The target was the calcium/calmodulin-dependent protein kinase II association-domain domain-containing protein from a Rhodospirillaceae bacterium, possibly a single domain of the full protein.

Target sequence: MKAVEFAANWVGVVNKKSVTQILGLYSESATLLPTFSAVPAKGHNQIETYFRKLLSRDAVAVELDDGSVSVDDISANIRATYGTYTFLYSEQGVQKSFPARFTFVLDTDKLAPIIHHHSSLIPPSP

Starting binder, a 66-residue minibinder and the first parent: MPLTEEEETERRILKGLEEALKGVEEALKRAPNSPEIRARFEASKARYEERRRRFLEAVERRQRQQ

Predicted starting complex, target first:
């Protein structure tokens, strides 16, 4: 099972703008450290609030850098899937691009496998 | 009839590629005003289509060997 397929699934679901389907990927007790908020979102209520705000942005989309995706097998049912993607949205008619690094910690025994998701902007350099 | 573990894995992989393709098509419908960004999504679509094609061929070969 290739790690890129999960990340592609996540990106596809976000690009469909379906908050219900997005939440279906996160376990009920999952923690999200989201790209566009300094505050962790814990559990479905807070994760839903974050995604509703993200998806309200104009022309919002995410592009996976599918060549970047790797997996670490932590245990028989725990995987860390990580790589880069780019968030895109418009502000006042100007398309903006926000490259970010992600890690999904996945429990492959769960239908909603994300137990932890960290996403942070790639710092400008130098 | 219940699916084997291998068939369950194949179904999950195919679902991931199908969701990626649906998402790219939705993003293209909202098309940003940037030809560069649009070209990147078209390239992503082509890569996912090729991955799906190769994956379905591999599943078909496995099934014929059983």
């Amino acid at each position: 099972m290739k790690a890129v397929e999960f990340a592609a699934n996540w990106v596809g679901v976000v690009n469909k703008k379906s908050v219900t389907q997005i939440l279906g990927l996160y376990s009920e007790s999952a923690t999200l450290l989201p790209t566009f908020s300094a505050v962790p979102a814990k559990g479905h209520n807070q994760i839903e609030t974050y995604f509703r705000k993200l998806l309200s942005r104009d022309a919002v989309a995410v592009e996976l850098d599918d060549g970047s995706v790797s997996v670490d097998d932590i245990s028989a049912n725990i995987r860390a899937t990580y790589g880069t993607y780019t968030f895109l949205y418009s502000e006042q008619g100007v398309q903006k691009s926000f490259p970010a690094r992600f890690t999904f910690v996945l429990d492959t025994d769960k239908l909603a496998p994300i137990i932890h998701h960290h996403s942070s902007l790639i710092p400008p350099s130098p | 009839m219940p699916l084997t573990e291998e068939e369950e894995t194949e179904r999950r992989i195919l679902k991931g590629l199908e969701e990626a393709l649906k998402g790219v098509e939705e993003a293209l419908k909202r098309a940003p005003n940037s030809p560069e960004i649009r070209a990147r999504f078209e390239a992503s679509k082509a890569r996912y289509e090729e991955r799906r094609r190769r994956f379905l061929e591999a599943v078909e070969r496995r099934q014929r060997q059983q």

Both the structures and the verdicts on binding below were computed, the verdicts from how the modelled interfaces scored; nothing was measured.

The first mutant carried the edit E19M, in the binder's first helix. Predicted affinity decreased, and the parent was kept. In the parent, E19 lay against target N9 and formed a salt bridge with target K16. The methionine mutant gave no placement that could be trusted, so its own contacts could not be read. Methionine is similar in length to glutamate but has no charge, so the likely cost was the lost partner for K16.

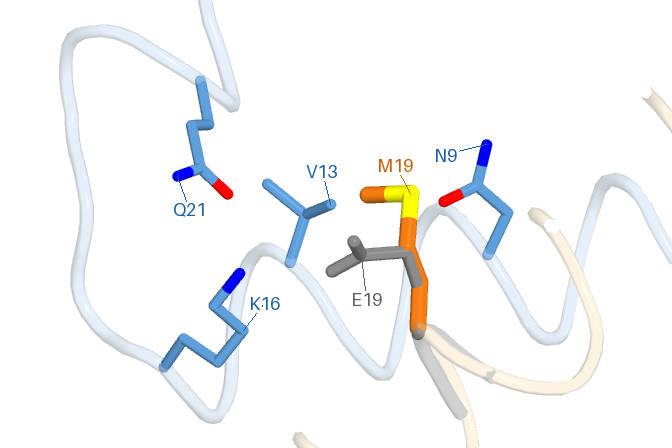
Close-up of E19M laid onto the parent's pose, with the old side chain in gray, the new one in orange and target residues N9, V13, K16 and Q21 in blue. These views use one predicted model apiece and draw its polar contacts as dashes; the text counts only contacts that most of the models share.

R30N changed the residue near the end of the binder's first helix, just before the loop. It brought a predicted loss, and the parent stayed as it was. R30 had hydrogen-bonded through its side chain to the backbone of target N15 and V60, and had also lain along target K17, a residue of the same charge. Asparagine removed that like-charge contact, but the model reached no dependable pose for it. One plausible reading is that the shorter side chain could not replace the arginine's reach in this parent.

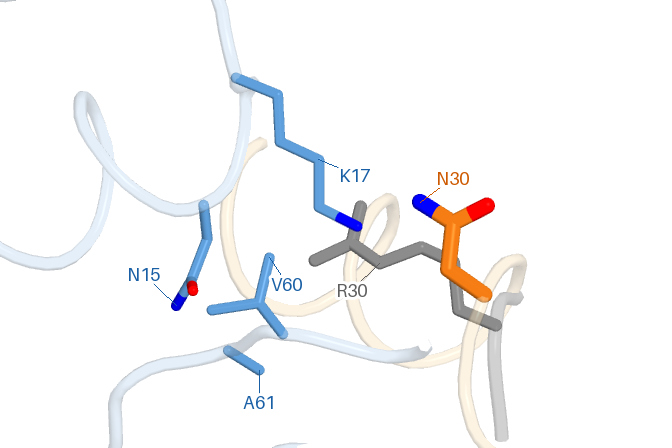
Close-up of R30N, with target residues N15, K17, V60 and A61.

The edit G16F put a large aromatic ring on the first helix, where the parent had no side chain at all. Computed binding went down, and the edit was dropped. G16 had sat close to target E5, A8 and N9, touching them only lightly. The phenylalanine mutant was not placed with confidence. Since glycine was already near the target's surface, the ring was probably too big for the space.

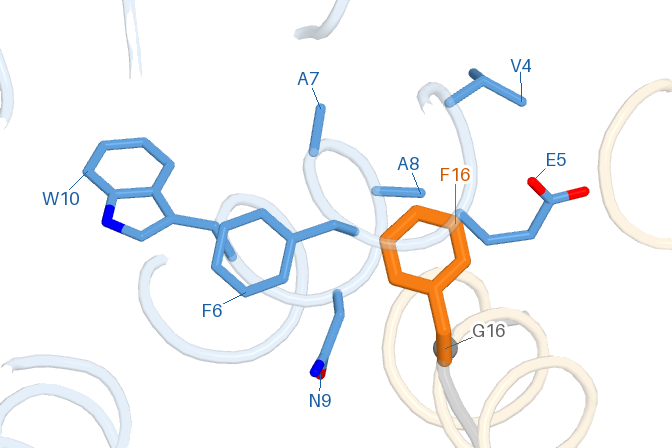
Close-up of G16F laid onto the parent's pose, with target residues V4 to W10.

With A31F, the edit fell in the loop that joins the binder's two helices. Predicted affinity increased by a large margin, and this mutant became the parent. A31 had made no lasting contact with the target. F31 lay against a run of target residues, A59, V60 and A61 on one stretch and Y89 and S90 on another. Nearby, binder K22 now packed against target K16, and binder R30 against target A59. The gain probably came from a broad nonpolar ring covering surface that alanine had left open.

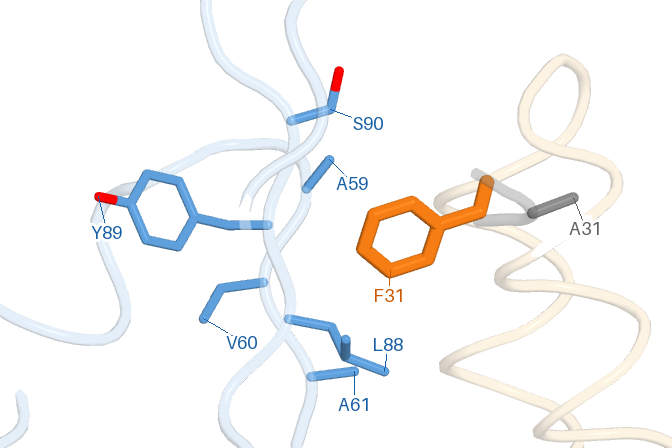
Close-up of A31F, with target residues A59, V60, A61, L88, Y89 and S90.

R40A trimmed a long, charged side chain on the second helix down to a methyl group. The predicted loss was large, and the parent was retained. R40 had packed on target E63 and paired with it in a salt bridge. The mutant had no reliable pose, so what alanine did there is unknown. It could not have kept the charge pairing, however, and that is the simplest explanation for the drop.

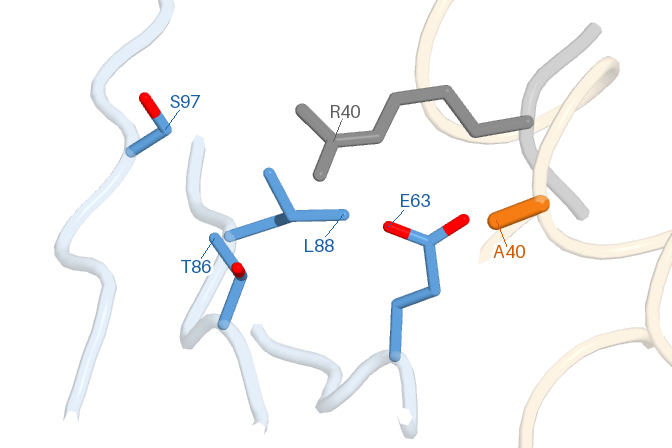
Close-up of R40A laid onto the parent's pose, with target residues E63, T86, L88 and S97.

I37V was a small edit, also on the second helix, taking one carbon from a nonpolar side chain. Computed binding still went down, and the edit was not carried forward. I37 had packed on target L88 and Q95, whereas V37 only grazed them. Binder F31 shifted too, gaining target Q95 but giving up V60, Y89 and S90. Valine's smaller size probably left the contact with L88 and Q95 too thin.

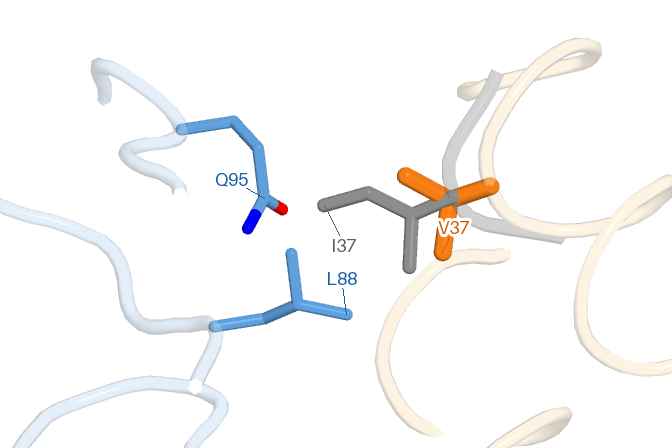
Close-up of I37V, with target residues L88 and Q95.

R30N was then tried again, this time in the parent that carried F31. Here there was a predicted gain, and the mutant became the new parent. R30 had hydrogen-bonded to the backbone of target N15 and V60 while lying against target K17 and A59. N30 hydrogen-bonded through its side chain to the backbone of target A59 and V60, still packed on A59, and no longer set a positive charge beside K17. Binder A27 picked up a contact with target N15, while F31 let go of A59, V60 and Y89. Relief from the like charge may have helped. The same edit had failed without F31, so its value appeared to depend on its surroundings, though the contacts do not show exactly how.

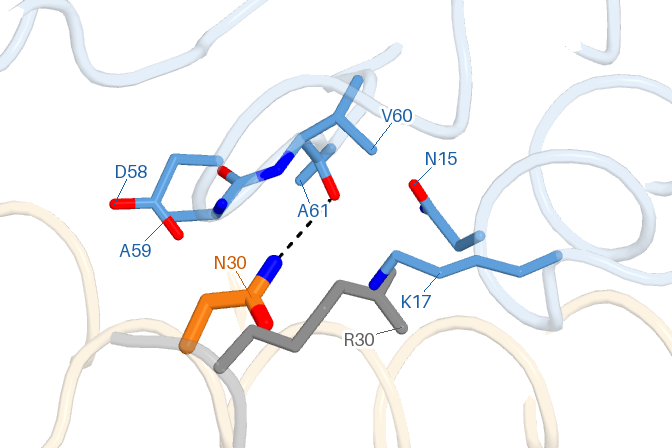
Close-up of R30N in the parent carrying F31, with target residues N15, K17, D58, A59, V60 and A61.

The edit R51A removed a charged side chain far along the second helix. Predicted affinity decreased sharply, and the parent held its place. R51 had formed a salt bridge with target E5; in the starting design its partner had been target D66. A51 had no lasting contact, and the whole binder settled into a different pose. Losing a positive charge that faced acidic target residues probably contributed, but with the pose altered, the effect cannot be pinned on that one pairing.

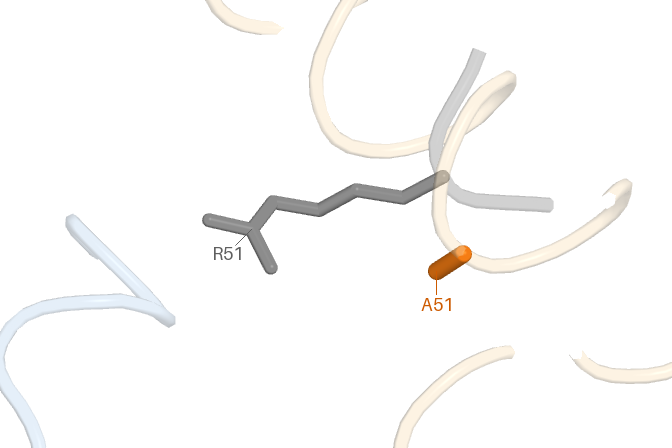
Close-up of R51A with the parent binder laid onto the mutant's new pose, where no target residue is near enough to be drawn.

F31G emptied the loop position that had earlier been filled with phenylalanine. Computed binding went down by a wide margin, so F31 remained. In this parent, F31 packed on target A61 and L88, both nonpolar. The glycine mutant yielded no pose worth reading. Glycine has no side chain to cover those two residues, and it also tends to make a loop more flexible; the first of these is the more direct explanation.

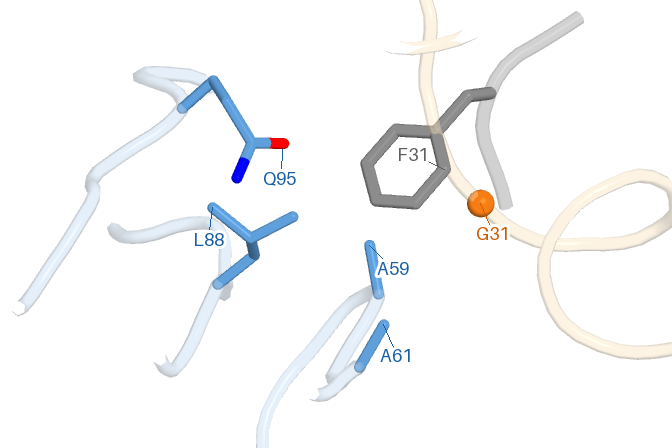
Close-up of F31G laid onto the parent's pose, with target residues A59, A61, L88 and Q95.

N30F placed a second aromatic ring directly beside F31. The predicted loss was large, and the edit was set aside. N30 had hydrogen-bonded to the backbone of target A59 and V60 and packed on A59; F30 packed on target K17 instead. F31 regained A59, V60 and Y89, but binder E19 lost target V13 and A27 lost target N15. Phenylalanine's side chain cannot form such hydrogen bonds, and their loss probably outweighed the added nonpolar contact.

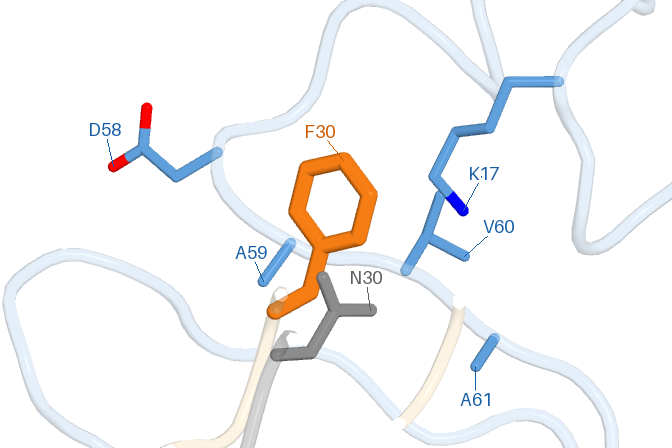
Close-up of N30F, with target residues K17, D58, A59, V60 and A61.

F41N replaced a ring in the middle of the second helix with a small polar side chain. Predicted affinity fell steeply, and the parent was unchanged. F41 had packed on target V62, E63 and L88, a mostly nonpolar patch. The mutant was not modelled with any certainty. Asparagine is smaller and prefers water, so it was probably a poor substitute for a ring against valine and leucine.

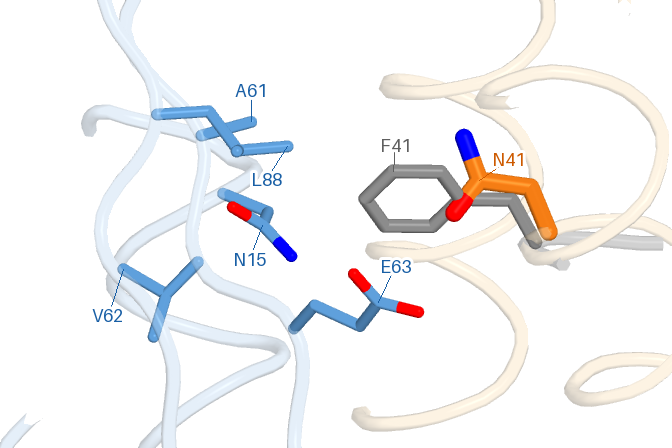
Close-up of F41N laid onto the parent's pose, with target residues N15, A61, V62, E63 and L88.

E19D shortened the acidic side chain at position 19 by one carbon and kept its charge. Computed binding was essentially unchanged, and the parent was kept. D19 repeated what E19 had done, packing on target V13 and holding the salt bridge with target K16. Elsewhere, binder R51 gained a salt bridge with target D66, while L17 lost target E5, A27 lost target N15, and K22 moved away from the like charge of K16. The preserved negative charge probably explains why so little changed.

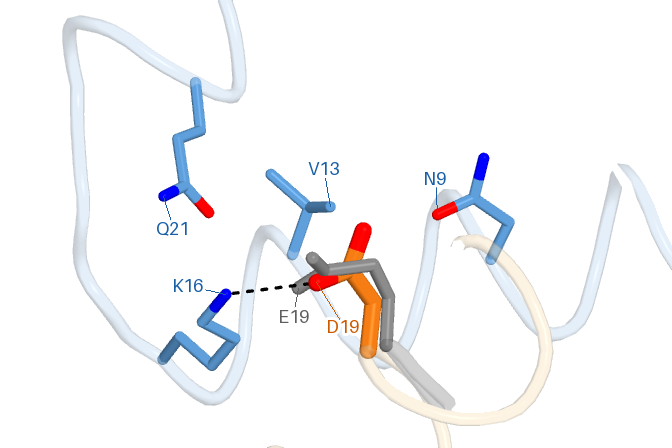
Close-up of E19D, with target residues N9, V13, K16 and Q21.

Y48M exchanged an aromatic side chain on the second helix for a flexible, nonpolar one. The prediction hardly moved, and the edit was not adopted. Y48 had packed on target A8 and D66 and hydrogen-bonded to D66. M48 kept both packing contacts but lost the hydrogen bond, while binder R47 gained packing on D66. Methionine is large enough to fill much the same space, which may be why the lost hydrogen bond cost so little.

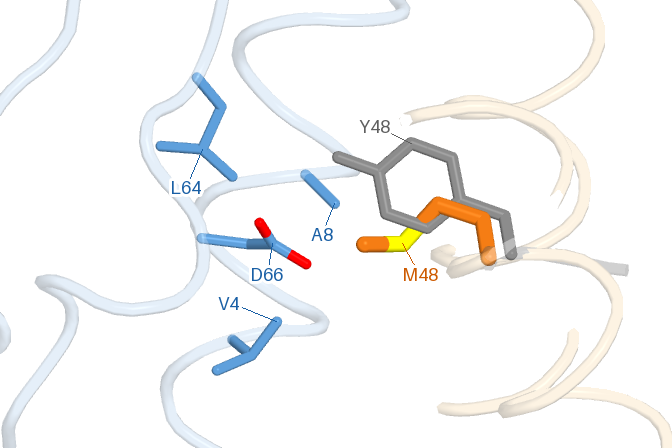
Close-up of Y48M, with target residues V4, A8, L64 and D66.

G16S returned to the glycine on the first helix, this time with a small polar side chain. Predicted affinity stayed level, and the parent went on unaltered. G16 had only skimmed target E5 and N9, while S16 packed on both. In exchange, binder E19 lost its contact with target V13. Serine was apparently small enough to fit, but its extra contact brought no net benefit.

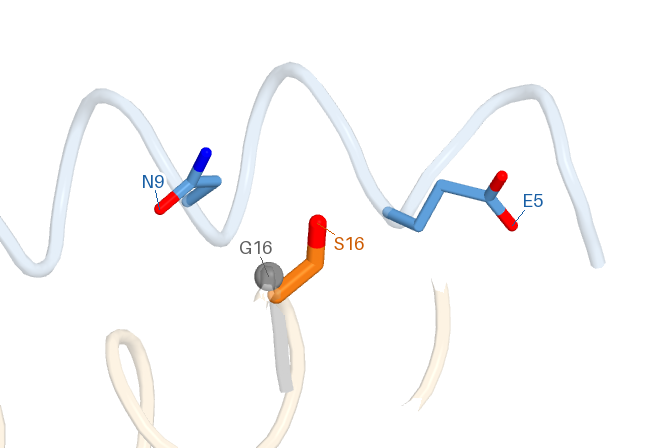
Close-up of G16S, with target residues E5 and N9.

I13R put a long, positively charged side chain near the start of the first helix in place of a nonpolar one. Computed binding came out about even, so the parent stayed. I13 had packed on target M1 and E5. R13 packed on target M1 and K2 and formed a salt bridge with E5, while binder I37 lost its contact with target Q95. The new attraction to E5 was perhaps offset by R13 lying against K2, which has the same charge.

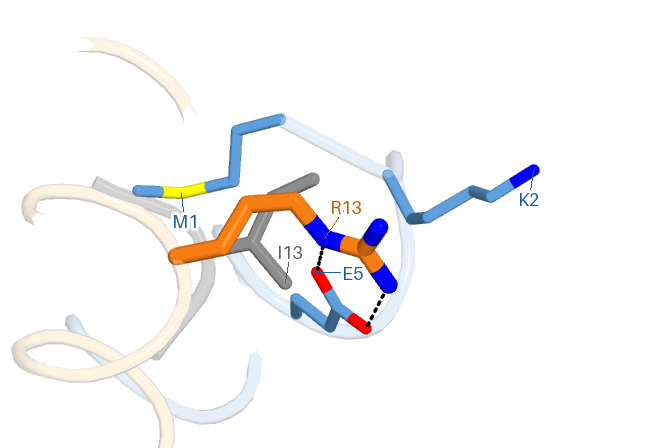
Close-up of I13R, with target residues M1, K2 and E5.

G23E added a long acidic side chain at another glycine of the first helix. The predicted loss was severe, and glycine was kept. G23 had come near target G12, N15 and K16 with only slight contact. The mutant's pose was too uncertain to interpret. A negative charge near K16 might have been expected to help, so the likelier problem was the size of glutamate where the helix ran close to the target.

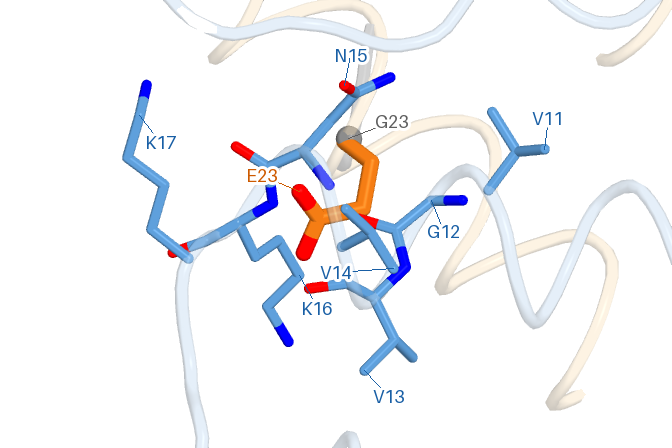
Close-up of G23E laid onto the parent's pose, with target residues V11 to K17.

E26Y swapped an acidic side chain on the first helix for a bulky aromatic one. Predicted affinity dropped heavily, and the parent was left in place. E26 had packed on target K16. For Y26, the model offered no pose firm enough to describe. Tyrosine is normally uncharged, so the edit gave up a negative charge beside a lysine, which probably hurt; its bulk may have mattered too.

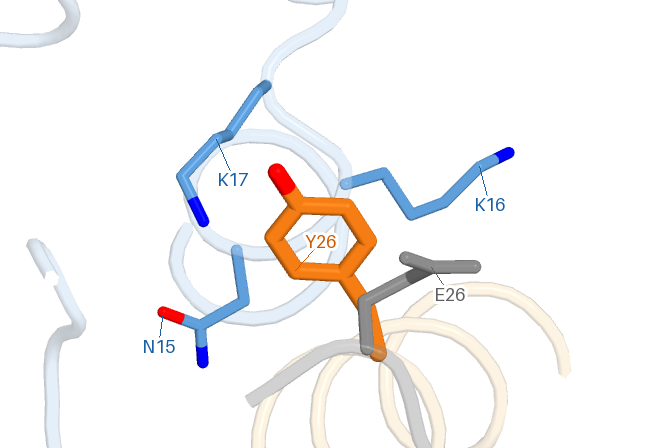
Close-up of E26Y laid onto the parent's pose, with target residues N15, K16 and K17.

G23Q tested a long but uncharged side chain at position 23. Computed binding went down greatly, and the edit was rejected. G23 had touched target G12, N15 and K16 only lightly. Q23 packed on target A8, N9 and G12, but the binder as a whole had moved to a different pose. As glutamine carries no charge, this fits the idea that size was the difficulty here: the side chain found contacts of its own, apparently at the expense of the original arrangement.

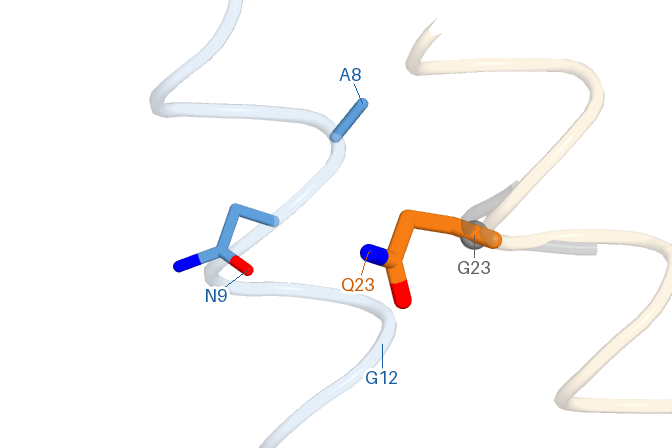
Close-up of G23Q with the parent binder laid onto the mutant's new pose, with target residues A8, N9 and G12.

The parent at this point was the overall best, the starting design with A31F and R30N, and its predicted affinity was far higher than the start's.

Final binder: MPLTEEEETERRILKGLEEALKGVEEALKNFPNSPEIRARFEASKARYEERRRRFLEAVERRQRQQ

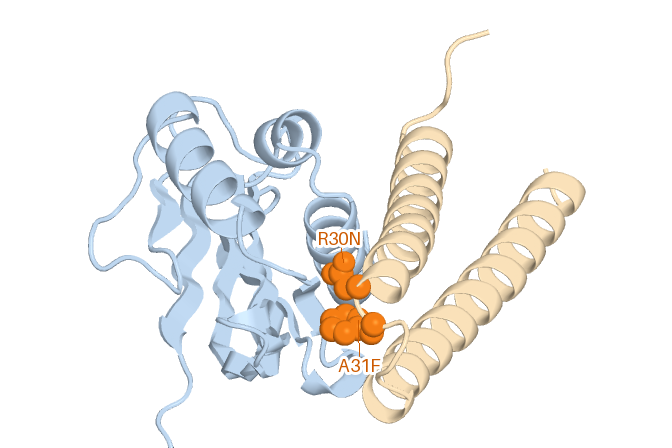
The whole final complex, with the target in pale blue, the binder in pale orange and the side chains that differ from the start as orange spheres.

The predictions favored a binder that met this target with nonpolar side chains in the middle and charged ones around them. The nonpolar part centered on F31, F41 and I37, which faced target A61, V62, L88 and Q95. Position 31 wanted a large ring: phenylalanine far outdid alanine, and glycine was far worse. Position 41 also favored its ring over asparagine, and at 37 even the step down to valine cost affinity.

Charge mattered most where it had an opposite partner. R40 opposite target E63 and R51 near target E5 and D66 both looked important, since alanine was heavily penalized at each, although the R51 result came with a changed pose. Near target K16, position 19 favored an acid of either length over methionine, and E26 was much preferred to tyrosine.

Position 30 called for more caution. Asparagine, with its side-chain hydrogen bonds to the backbone of target A59 and V60, was favored only once F31 was present, and phenylalanine was a poor choice there. An edit that fails in one parent may therefore deserve another test after its neighbor changes.

Where the first helix ran close to the target, bulk was the thing to avoid. G23 tolerated neither glutamate nor glutamine, while G16 accepted serine but not phenylalanine. Positions 13 and 48 were more forgiving: arginine at 13 and methionine at 48 made little predicted difference, so neither position looked like a strong lever on its own.